Student: One helical arginine on the target, a glyoxalase from Cytophagales, meets both chains of our starting antibody Fv.

The target sequence is: MNNESRQMPDRPVVDTRPTAVSVAEQFQNQTLRPVLKLLDAGLMTYWLHHLPKRKTPFERFTKPEKLAHIERAIRDDTKLRLTLVGMVLGQFTPEEWAIFTANESELTRRLLTLLIQRLQSHIDT

The starting Fv is: VH: QITLKESGPTLVKPTQTLTLTCTVSGFSLTSYDVHWIRQPPGKALEWLGVILLEGEKNYNAAFMSRLTITKDNSKNQVVLTMNNMDPVDTATYYCARLEGLMGGFDYWGQGTLVTVSS VL: DIQMTQSPSSLSASVGDRVTITCKASQDIVFFLAWYQQKPGKAPKLLIYDADNRHTGVPDRFSGSGYGTDFTFTISSLQPEDIATYFCQQGSDKYWTFGQGTKLEIK

This is the structural model for those sequences.
Amino acid sequence: MNNESRQMPDRPVVDTRPTAVSVAEQFQNQTLRPVLKLLDAGLMTYWLHHLPKRKTPFERFTKPEKLAHIERAIRDDTKLRLTLVGMVLGQFTPEEWAIFTANESELTRRLLTLLIQRLQSHIDT
Amino acid sequence: QITLKESGPTLVKPTQTLTLTCTVSGFSLTSYDVHWIRQPPGKALEWLGVILLEGEKNYNAAFMSRLTITKDNSKNQVVLTMNNMDPVDTATYYCARLEGLMGGFDYWGQGTLVTVSS
Amino acid sequence: DIQMTQSPSSLSASVGDRVTITCKASQDIVFFLAWYQQKPGKAPKLLIYDADNRHTGVPDRFSGSGYGTDFTFTISSLQPEDIATYFCQQGSDKYWTFGQGTKLEIK
Repeated sequence: MNNESRQMPDRPVVDTRPTAVSVAEQFQNQTLRPVLKLLDAGLMTYWLHHLPKRKTPFERFTKPEKLAHIERAIRDDTKLRLTLVGMVLGQFTPEEWAIFTANESELTRRLLTLLIQRLQSHIDT
Repeated sequence: QITLKESGPTLVKPTQTLTLTCTVSGFSLTSYDVHWIRQPPGKALEWLGVILLEGEKNYNAAFMSRLTITKDNSKNQVVLTMNNMDPVDTATYYCARLEGLMGGFDYWGQGTLVTVSS
Repeated sequence: DIQMTQSPSSLSASVGDRVTITCKASQDIVFFLAWYQQKPGKAPKLLIYDADNRHTGVPDRFSGSGYGTDFTFTISSLQPEDIATYFCQQGSDKYWTFGQGTKLEIK
């Protein structure tokens, strides 16, 4: 079996401004947004799989409760957070890894915000 | 207007059970978690615990054997019960709202001093 | 659980001075750190969240920074009304802990 014959999916195109304002904003628009769009269904599938057993299941929460729960879980549940972040980082090229590690604090903040928004976009459209 | 207010006894004897009620207004307990935090006189804040929106209970390990937190969303109340009180449990007891986006306690009750003595 | 260690435990400064307080976490807390001001007889007041964001209505002389385990809180020009005790707080892994506090006084 030869892994070199496998193809990785191309990232979806995201309409972003061409003029860069900062390294972090450029990376967000050129890497983070396309990667999150590529992984959209997988991120949501993992979220649903990760949900703990409860007296009140997540699906019976009101919309405000679902949105709030997603936000708190990304902040408070380290296993969930590291798994979702790892799914995104796993898509990076070596060049993207270099940019990310050089700007880790700011890019992690942006990534967590975008992860929350991506999951929340699935709630009661 | 967002408010939280602690109510209950201010004097408790050793070995007795303390029950404090936090009554909230201006927000829903279905949207925000309310925590119990205490401060012994002249000392640091100690987080006691919370009952989360989904019903999960997280307690400080130092107190978990004698601590119970419950809530009633329709009454806007969060109740702290602490068994087997001791003079070292003398403190100001606060309830505070956690703002999930900030990860911080943005609104606090004014606190109630509970003294534990014979 | 995660221990929060503040330095210094007390501090004396003059009006107009730049004041710096540090907080060290026993484990990596990313940027999930808040700073509070507490005046005598009052409940704490949230000043900074997520290490470096000012809460609404907080004067811009208050700031924070840090990532991972080492965090800094700064008052750029001390005012008389800033006399208080300052606390850091973390809330990783559904468990909340506070620093022991830094008492700030005017010389």

How does the antibody sit around that arginine?

Tutor: That is target Arg75, which meets the backbone of CDR-H3 and side chains from CDR-L1 and CDR-L2. I mark antibody residues HC for heavy chain or LC for light chain, numbered sequentially along each chain. Every structure and outcome we discuss is a computed prediction, and none comes from an experiment.

Student: What happens with LC p.Asp50Arg / LC p.Asp93Arg?

Tutor: LC Asp50 forms a salt bridge with target Arg75 and a backbone hydrogen bond with Arg109, while LC Asp93 hydrogen-bonds to target Asp76 and Thr78. The variant greatly underperforms the start in silico and has no reliable pose, so the start remains the current lead. Placing positive charge beside target arginines probably causes repulsion, though this step cannot separate the replacements.

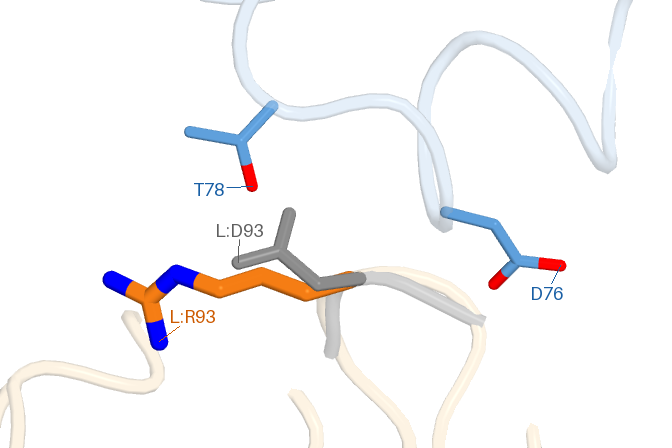
LC p.Asp93Arg is overlaid on the earlier pose near target Asp76 and Thr78, with the old side chain gray, the new one orange and target residues blue. The close-ups each come from a single predicted structure, whose polar contacts are dashed; a bond that most other predictions lack is treated as absent in the text.

Student: What about HC p.Leu101Arg / LC p.Lys94Arg?

Tutor: HC Leu101, in CDR-H3, rests against target Glu71 and makes a backbone hydrogen bond to Arg75. LC Lys94, in CDR-L3, lies against target Asp76. This pair outperforms the start in silico and becomes the current lead. Both arginines keep the packing; HC Arg101 loses the hydrogen bond, while LC Arg94 gains one between its backbone and that of target Asp76. Positive side chains plausibly suit these acidic neighbours, but either replacement could be responsible.

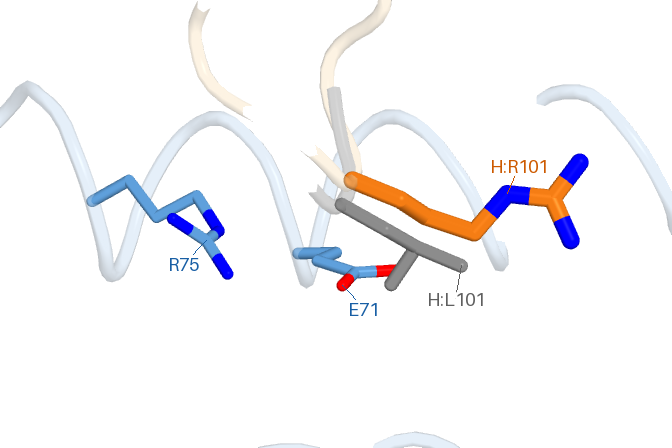
HC p.Leu101Arg is shown with target Glu71 and Arg75.

Student: How does HC p.Met102Asp fare?

Tutor: In the current lead, this CDR-H3 methionine only grazes target Arg75. Aspartate underperforms in silico and is dropped. It also just brushes that arginine, forming no salt bridge, while HC Glu54 gains packing against target His69. Perhaps the new charge gives up water without finding a partner.

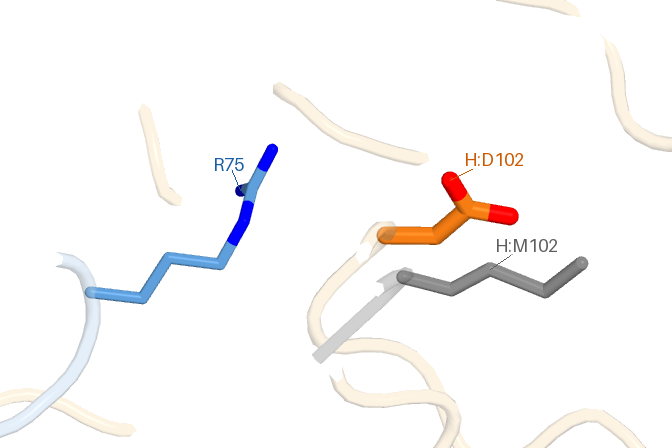
HC p.Met102Asp appears beside target Arg75.

Student: And HC p.Asp33Trp / HC p.Glu54Ile?

Tutor: These acids, in CDR-H1 and CDR-H2 respectively, both form salt bridges with target Arg72, and HC Glu54 also touches target Phe61. In silico the pair underperforms by a wide margin, so the current lead stays. The variant cannot be placed with confidence. Losing the charge pairing is a likely cause, although tryptophan's bulk could contribute.

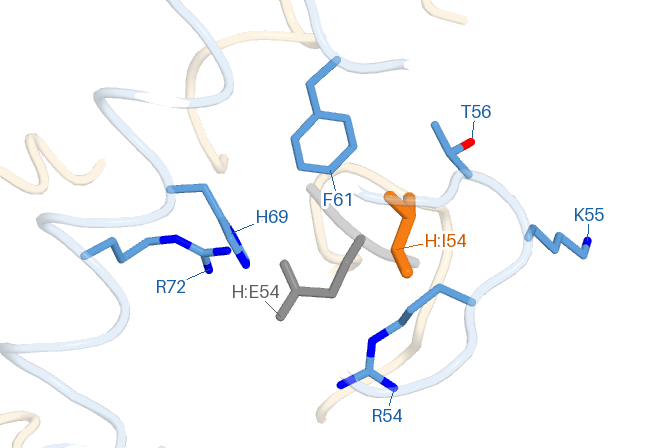
HC p.Glu54Ile is overlaid on the earlier pose near target Phe61, His69 and Arg72.

Student: What comes of LC p.Val30Asp / LC p.Ser92Tyr?

Tutor: LC Val30, in CDR-L1, skims target Arg81 and Thr108, and LC Ser92, in CDR-L3, skims target Asp76. This step underperforms in silico and is set aside. LC Tyr92 and LC Asp93 now lean on target Thr78, but LC Asp30 finds no lasting partner. HC Glu54 loses its bridge to target Arg72, and framework LC Tyr67 loses its packing and hydrogen bond with target Thr108. Those losses may outweigh the gains, which include a backbone hydrogen bond from HC Ser31 to target Arg72.

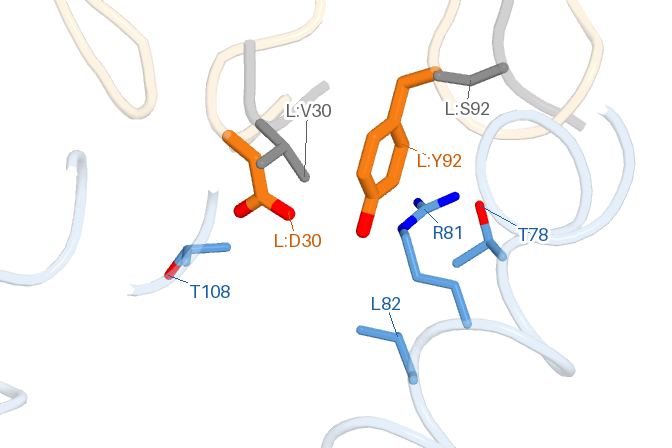
LC p.Val30Asp / LC p.Ser92Tyr is shown with target Thr78, Arg81, Leu82 and Thr108.

Student: Suppose we take HC p.Glu54Asp / HC p.Gly103Met / LC p.Phe32Leu?

Tutor: HC Glu54 contacts target Phe61 and Arg72, and HC Gly103 lightly touches target Arg75. LC Phe32, in CDR-L1, nestles against target Arg75, Arg81 and Leu112. The combination heavily underperforms the current lead in silico and is discarded, with no dependable pose. A shorter acid, a crowded CDR-H3 or the missing aromatic ring could each explain it.

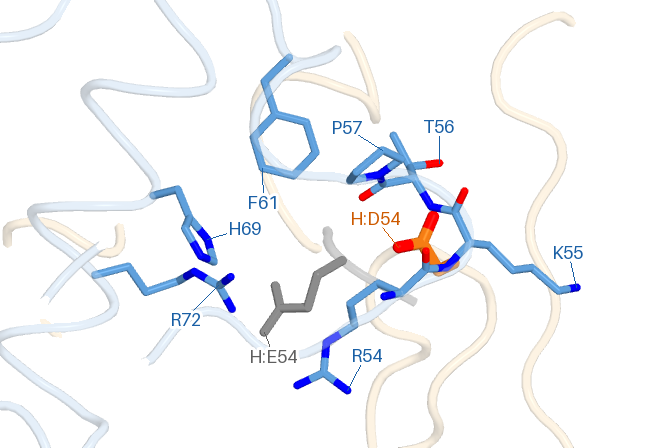
HC p.Glu54Asp is overlaid on the earlier pose near target Phe61, His69 and Arg72.

Student: What does LC p.Asp50Ser do?

Tutor: It removes the CDR-L2 acid that pairs with target Arg75 and has a backbone hydrogen bond with Arg109. Serine underperforms severely in silico, so aspartate stays. No trustworthy pose emerges, but this replacement stands alone. Since even a small, neutral side chain is so costly, the negative charge probably matters, which also fits the earlier arginine variant.

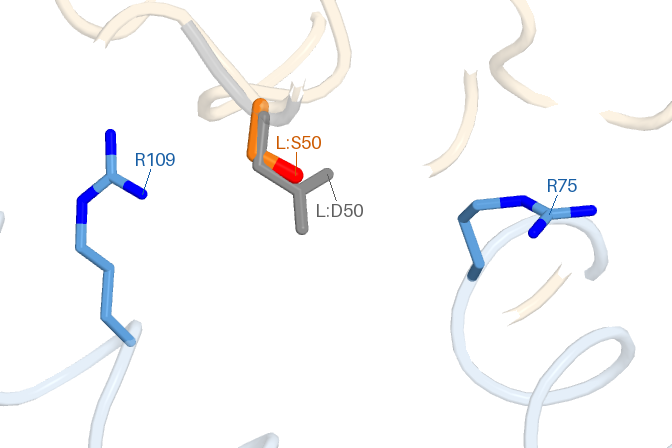
LC p.Asp50Ser is shown with target Arg75 and Arg109.

Student: How about HC p.Gly100Ile / LC p.Arg94Lys?

Tutor: HC Gly100, in CDR-H3, offers only a backbone hydrogen bond to target Arg75. LC Arg94 has packing and a backbone bond with target Asp76. The variant outperforms the current lead in silico and takes its place. HC Ile100 keeps its bond and adds packing across target Ala68, Glu71 and Arg72, while the restored LC Lys94 hardly reaches target Asp76. HC Leu52 also meets target Arg72, and HC Glu54 meets target Glu65. Covering more of the helix plausibly helps, though isoleucine is not tested alone.

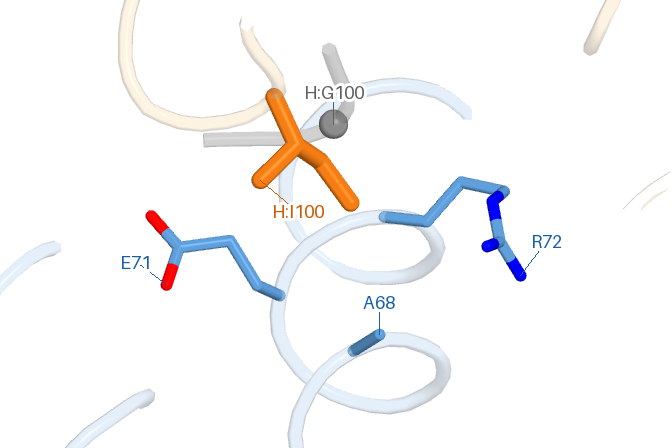
HC p.Gly100Ile appears with target Ala68, Glu71 and Arg72.

Student: And LC p.Gly91Ser?

Tutor: This CDR-L3 glycine makes only glancing contact with target Asp76. Serine outperforms it in silico and is carried forward. The new residue merely brushes target Arg75 and Asp76, so the contacts do not explain the gain. It might make the loop less flexible.

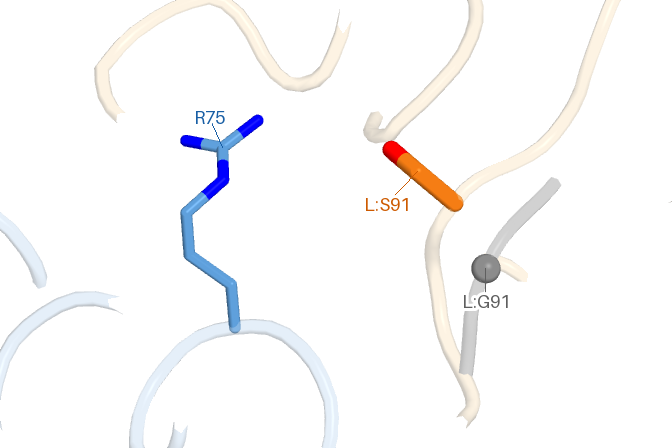
LC p.Gly91Ser is shown beside target Arg75.

Student: What happens with LC p.Tyr95Pro?

Tutor: This tyrosine, also in CDR-L3, has no consistent target contact. The variant roughly matches the current lead in silico and is not adopted. Proline has no steady contact either. LC Ser92 gains a hydrogen bond to target Arg81 while HC Arg101 loses packing against target Glu71, changes that may cancel.

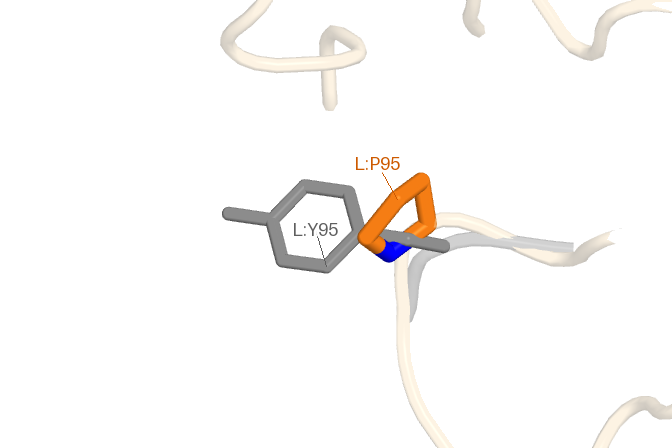
LC p.Tyr95Pro is shown with no target residue close enough to draw.

Student: What about LC p.Phe32Arg?

Tutor: In the current lead, the ring lies against target Arg75 and Arg81. Arginine underperforms it sharply in silico, so phenylalanine is retained. There is no reliable pose to inspect, but an aromatic face can stack against arginines, whereas another positive charge would probably repel them.

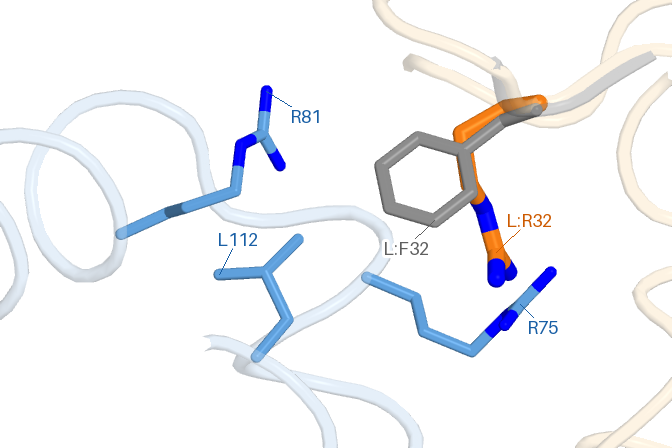
LC p.Phe32Arg is overlaid on the earlier pose near target Arg75, Arg81 and Leu112.

Student: And LC p.Phe31Asn / LC p.Phe32Trp?

Tutor: LC Phe31 covers target Thr108, Arg109 and Leu112, next to LC Phe32 on target Arg75 and Arg81. This step greatly underperforms in silico, leaving the current lead unchanged. Its placement is uncertain. Asparagine may surrender hydrophobic packing, tryptophan may be too large, or both.

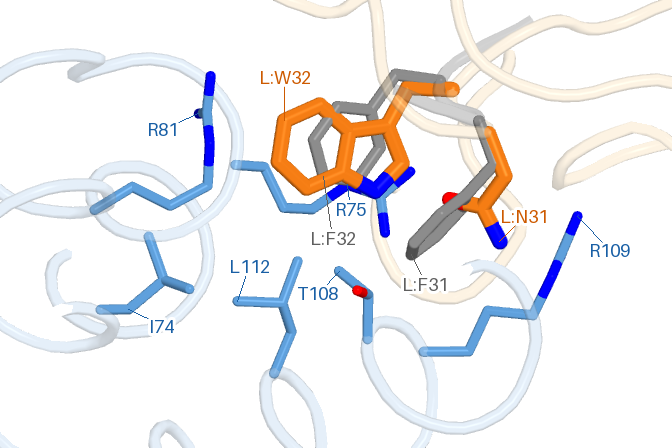
LC p.Phe31Asn / LC p.Phe32Trp is overlaid on the earlier pose near target Arg75, Arg81, Thr108, Arg109 and Leu112.

Student: How does HC p.Glu56Leu / HC p.Lys57Thr / LC p.Trp96Phe compare?

Tutor: HC Glu56, in CDR-H2, forms a salt bridge with target Arg54. Neither its neighbour HC Lys57 nor LC Trp96, in CDR-L3, steadily touches the target. Together the replacements outperform the current lead in silico, and all are kept. HC Leu56 rests against target Arg54, the other new residues still lack steady contacts, and LC Lys94 regains packing with target Asp76. Leucine may suit the arginine's hydrocarbon stem, but indirect effects of the other replacements could matter as much.

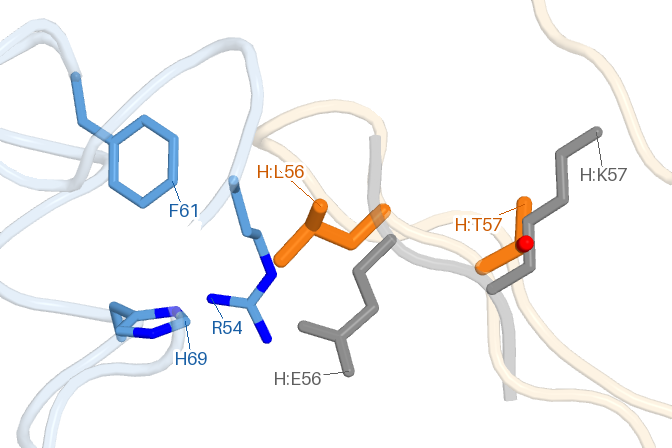
HC p.Glu56Leu / HC p.Lys57Thr appears with target Arg54, Phe61 and His69.

Student: What follows from HC p.Arg101Ser / HC p.Met102Leu / LC p.Val30Leu?

Tutor: HC Arg101 now has both packing and a salt bridge with target Glu71. HC Met102 grazes target Arg75, and LC Val30 grazes target Arg81 and Thr108. In silico this variant underperforms by a large margin and is dropped. No pose is dependable. The lost bridge is one possible cause, but either leucine could also disturb its loop.

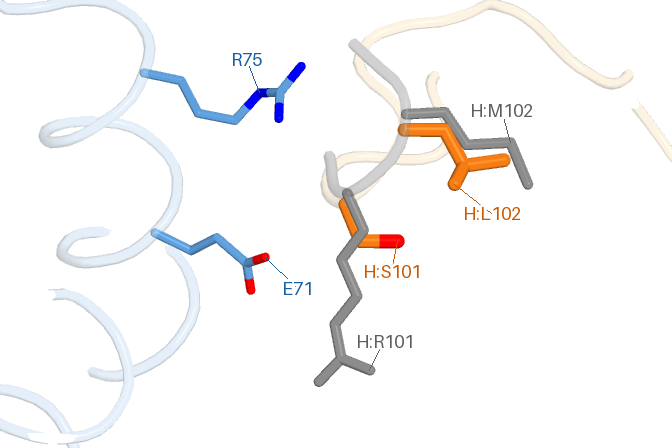
HC p.Arg101Ser / HC p.Met102Leu is overlaid on the earlier pose near target Glu71 and Arg75.

Student: What about HC p.Ile100Leu / HC p.Arg101Leu / LC p.Ser92Asn?

Tutor: HC Ile100 sits against target Ala68 and Glu71, with its backbone bond to Arg75. HC Arg101 pairs with target Glu71, and LC Ser92 lightly touches target Arg75, Asp76, Thr78 and Arg81. The set strongly underperforms in silico, so the current lead holds. The new contacts cannot be read with confidence. HC Leu101 is accommodated in the starting design, so I suspect the other replacements or the combination, perhaps through altered loop shape.

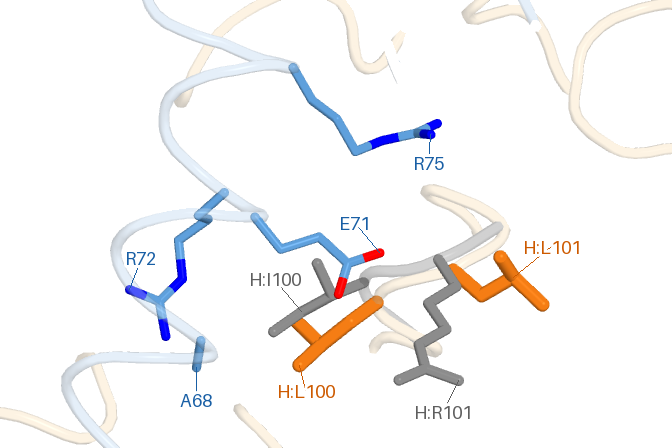
HC p.Ile100Leu / HC p.Arg101Leu is overlaid on the earlier pose near target Ala68, Glu71, Arg72 and Arg75.

Student: What does LC p.Tyr95Pro do in the current lead?

Tutor: The tyrosine still lacks a steady target contact. Here proline outperforms it in silico and is kept. It gains no lasting contact itself, but HC Leu53 settles against target Glu65 and Ala68, and HC Leu56 against target Phe61. HC Arg101 loses its bridge to target Glu71, and LC Lys94 its packing with target Asp76. Proline may shape the loop differently now that its neighbour is LC Phe96, which would fit its earlier neutral result.

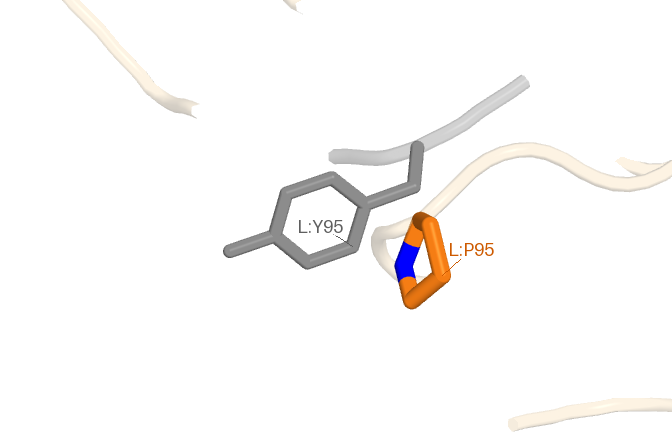
LC p.Tyr95Pro is shown with no target residue within drawing distance.

Student: Which design comes out best overall?

Tutor: The one from that step, which far outperforms the start in silico and has a confidently predicted interface. It carries HC p.Glu56Leu / HC p.Lys57Thr / HC p.Gly100Ile / HC p.Leu101Arg / LC p.Gly91Ser / LC p.Tyr95Pro / LC p.Trp96Phe.

Its sequence is: VH: QITLKESGPTLVKPTQTLTLTCTVSGFSLTSYDVHWIRQPPGKALEWLGVILLEGLTNYNAAFMSRLTITKDNSKNQVVLTMNNMDPVDTATYYCARLEIRMGGFDYWGQGTLVTVSS VL: DIQMTQSPSSLSASVGDRVTITCKASQDIVFFLAWYQQKPGKAPKLLIYDADNRHTGVPDRFSGSGYGTDFTFTISSLQPEDIATYFCQQSSDKPFTFGQGTKLEIK

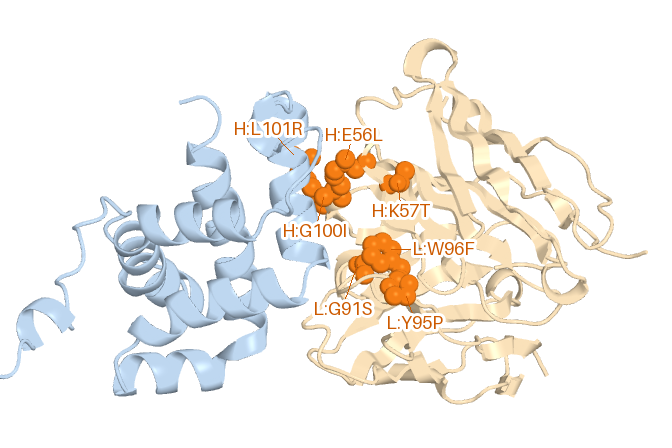
The whole final complex shows the target in pale blue and the binder in pale orange, with side chains that differ from the start as orange spheres.

Student: So what does this target want from a binder?

Tutor: The predictions favor acids facing its helical arginines: LC Asp50 at target Arg75, HC Asp33 and HC Glu54 at target Arg72, and LC Asp52, never varied here, at target Arg109. They also favor aromatic packing, with LC Phe31 over target Thr108, Arg109 and Leu112, and LC Phe32 against target Arg75 and Arg81. Single replacements make the case clearest for LC Asp50 and LC Phe32.

Around that core, the best model has backbone hydrogen bonds from HC Ile100, HC Arg101 and HC Met102 to target Arg75. Aliphatic side chains add coverage, with HC Ile100 on the target helix and HC Leu56 on target Arg54 and Phe61, though both arrive alongside other replacements. In CDR-L3, LC Ser91 is favored, as is LC Pro95 in the final background.

For predicted binding, avoid stripping the core acids, pointing positive charges at target Arg75, exchanging the CDR-L1 phenylalanines or putting aspartate at HC position 102.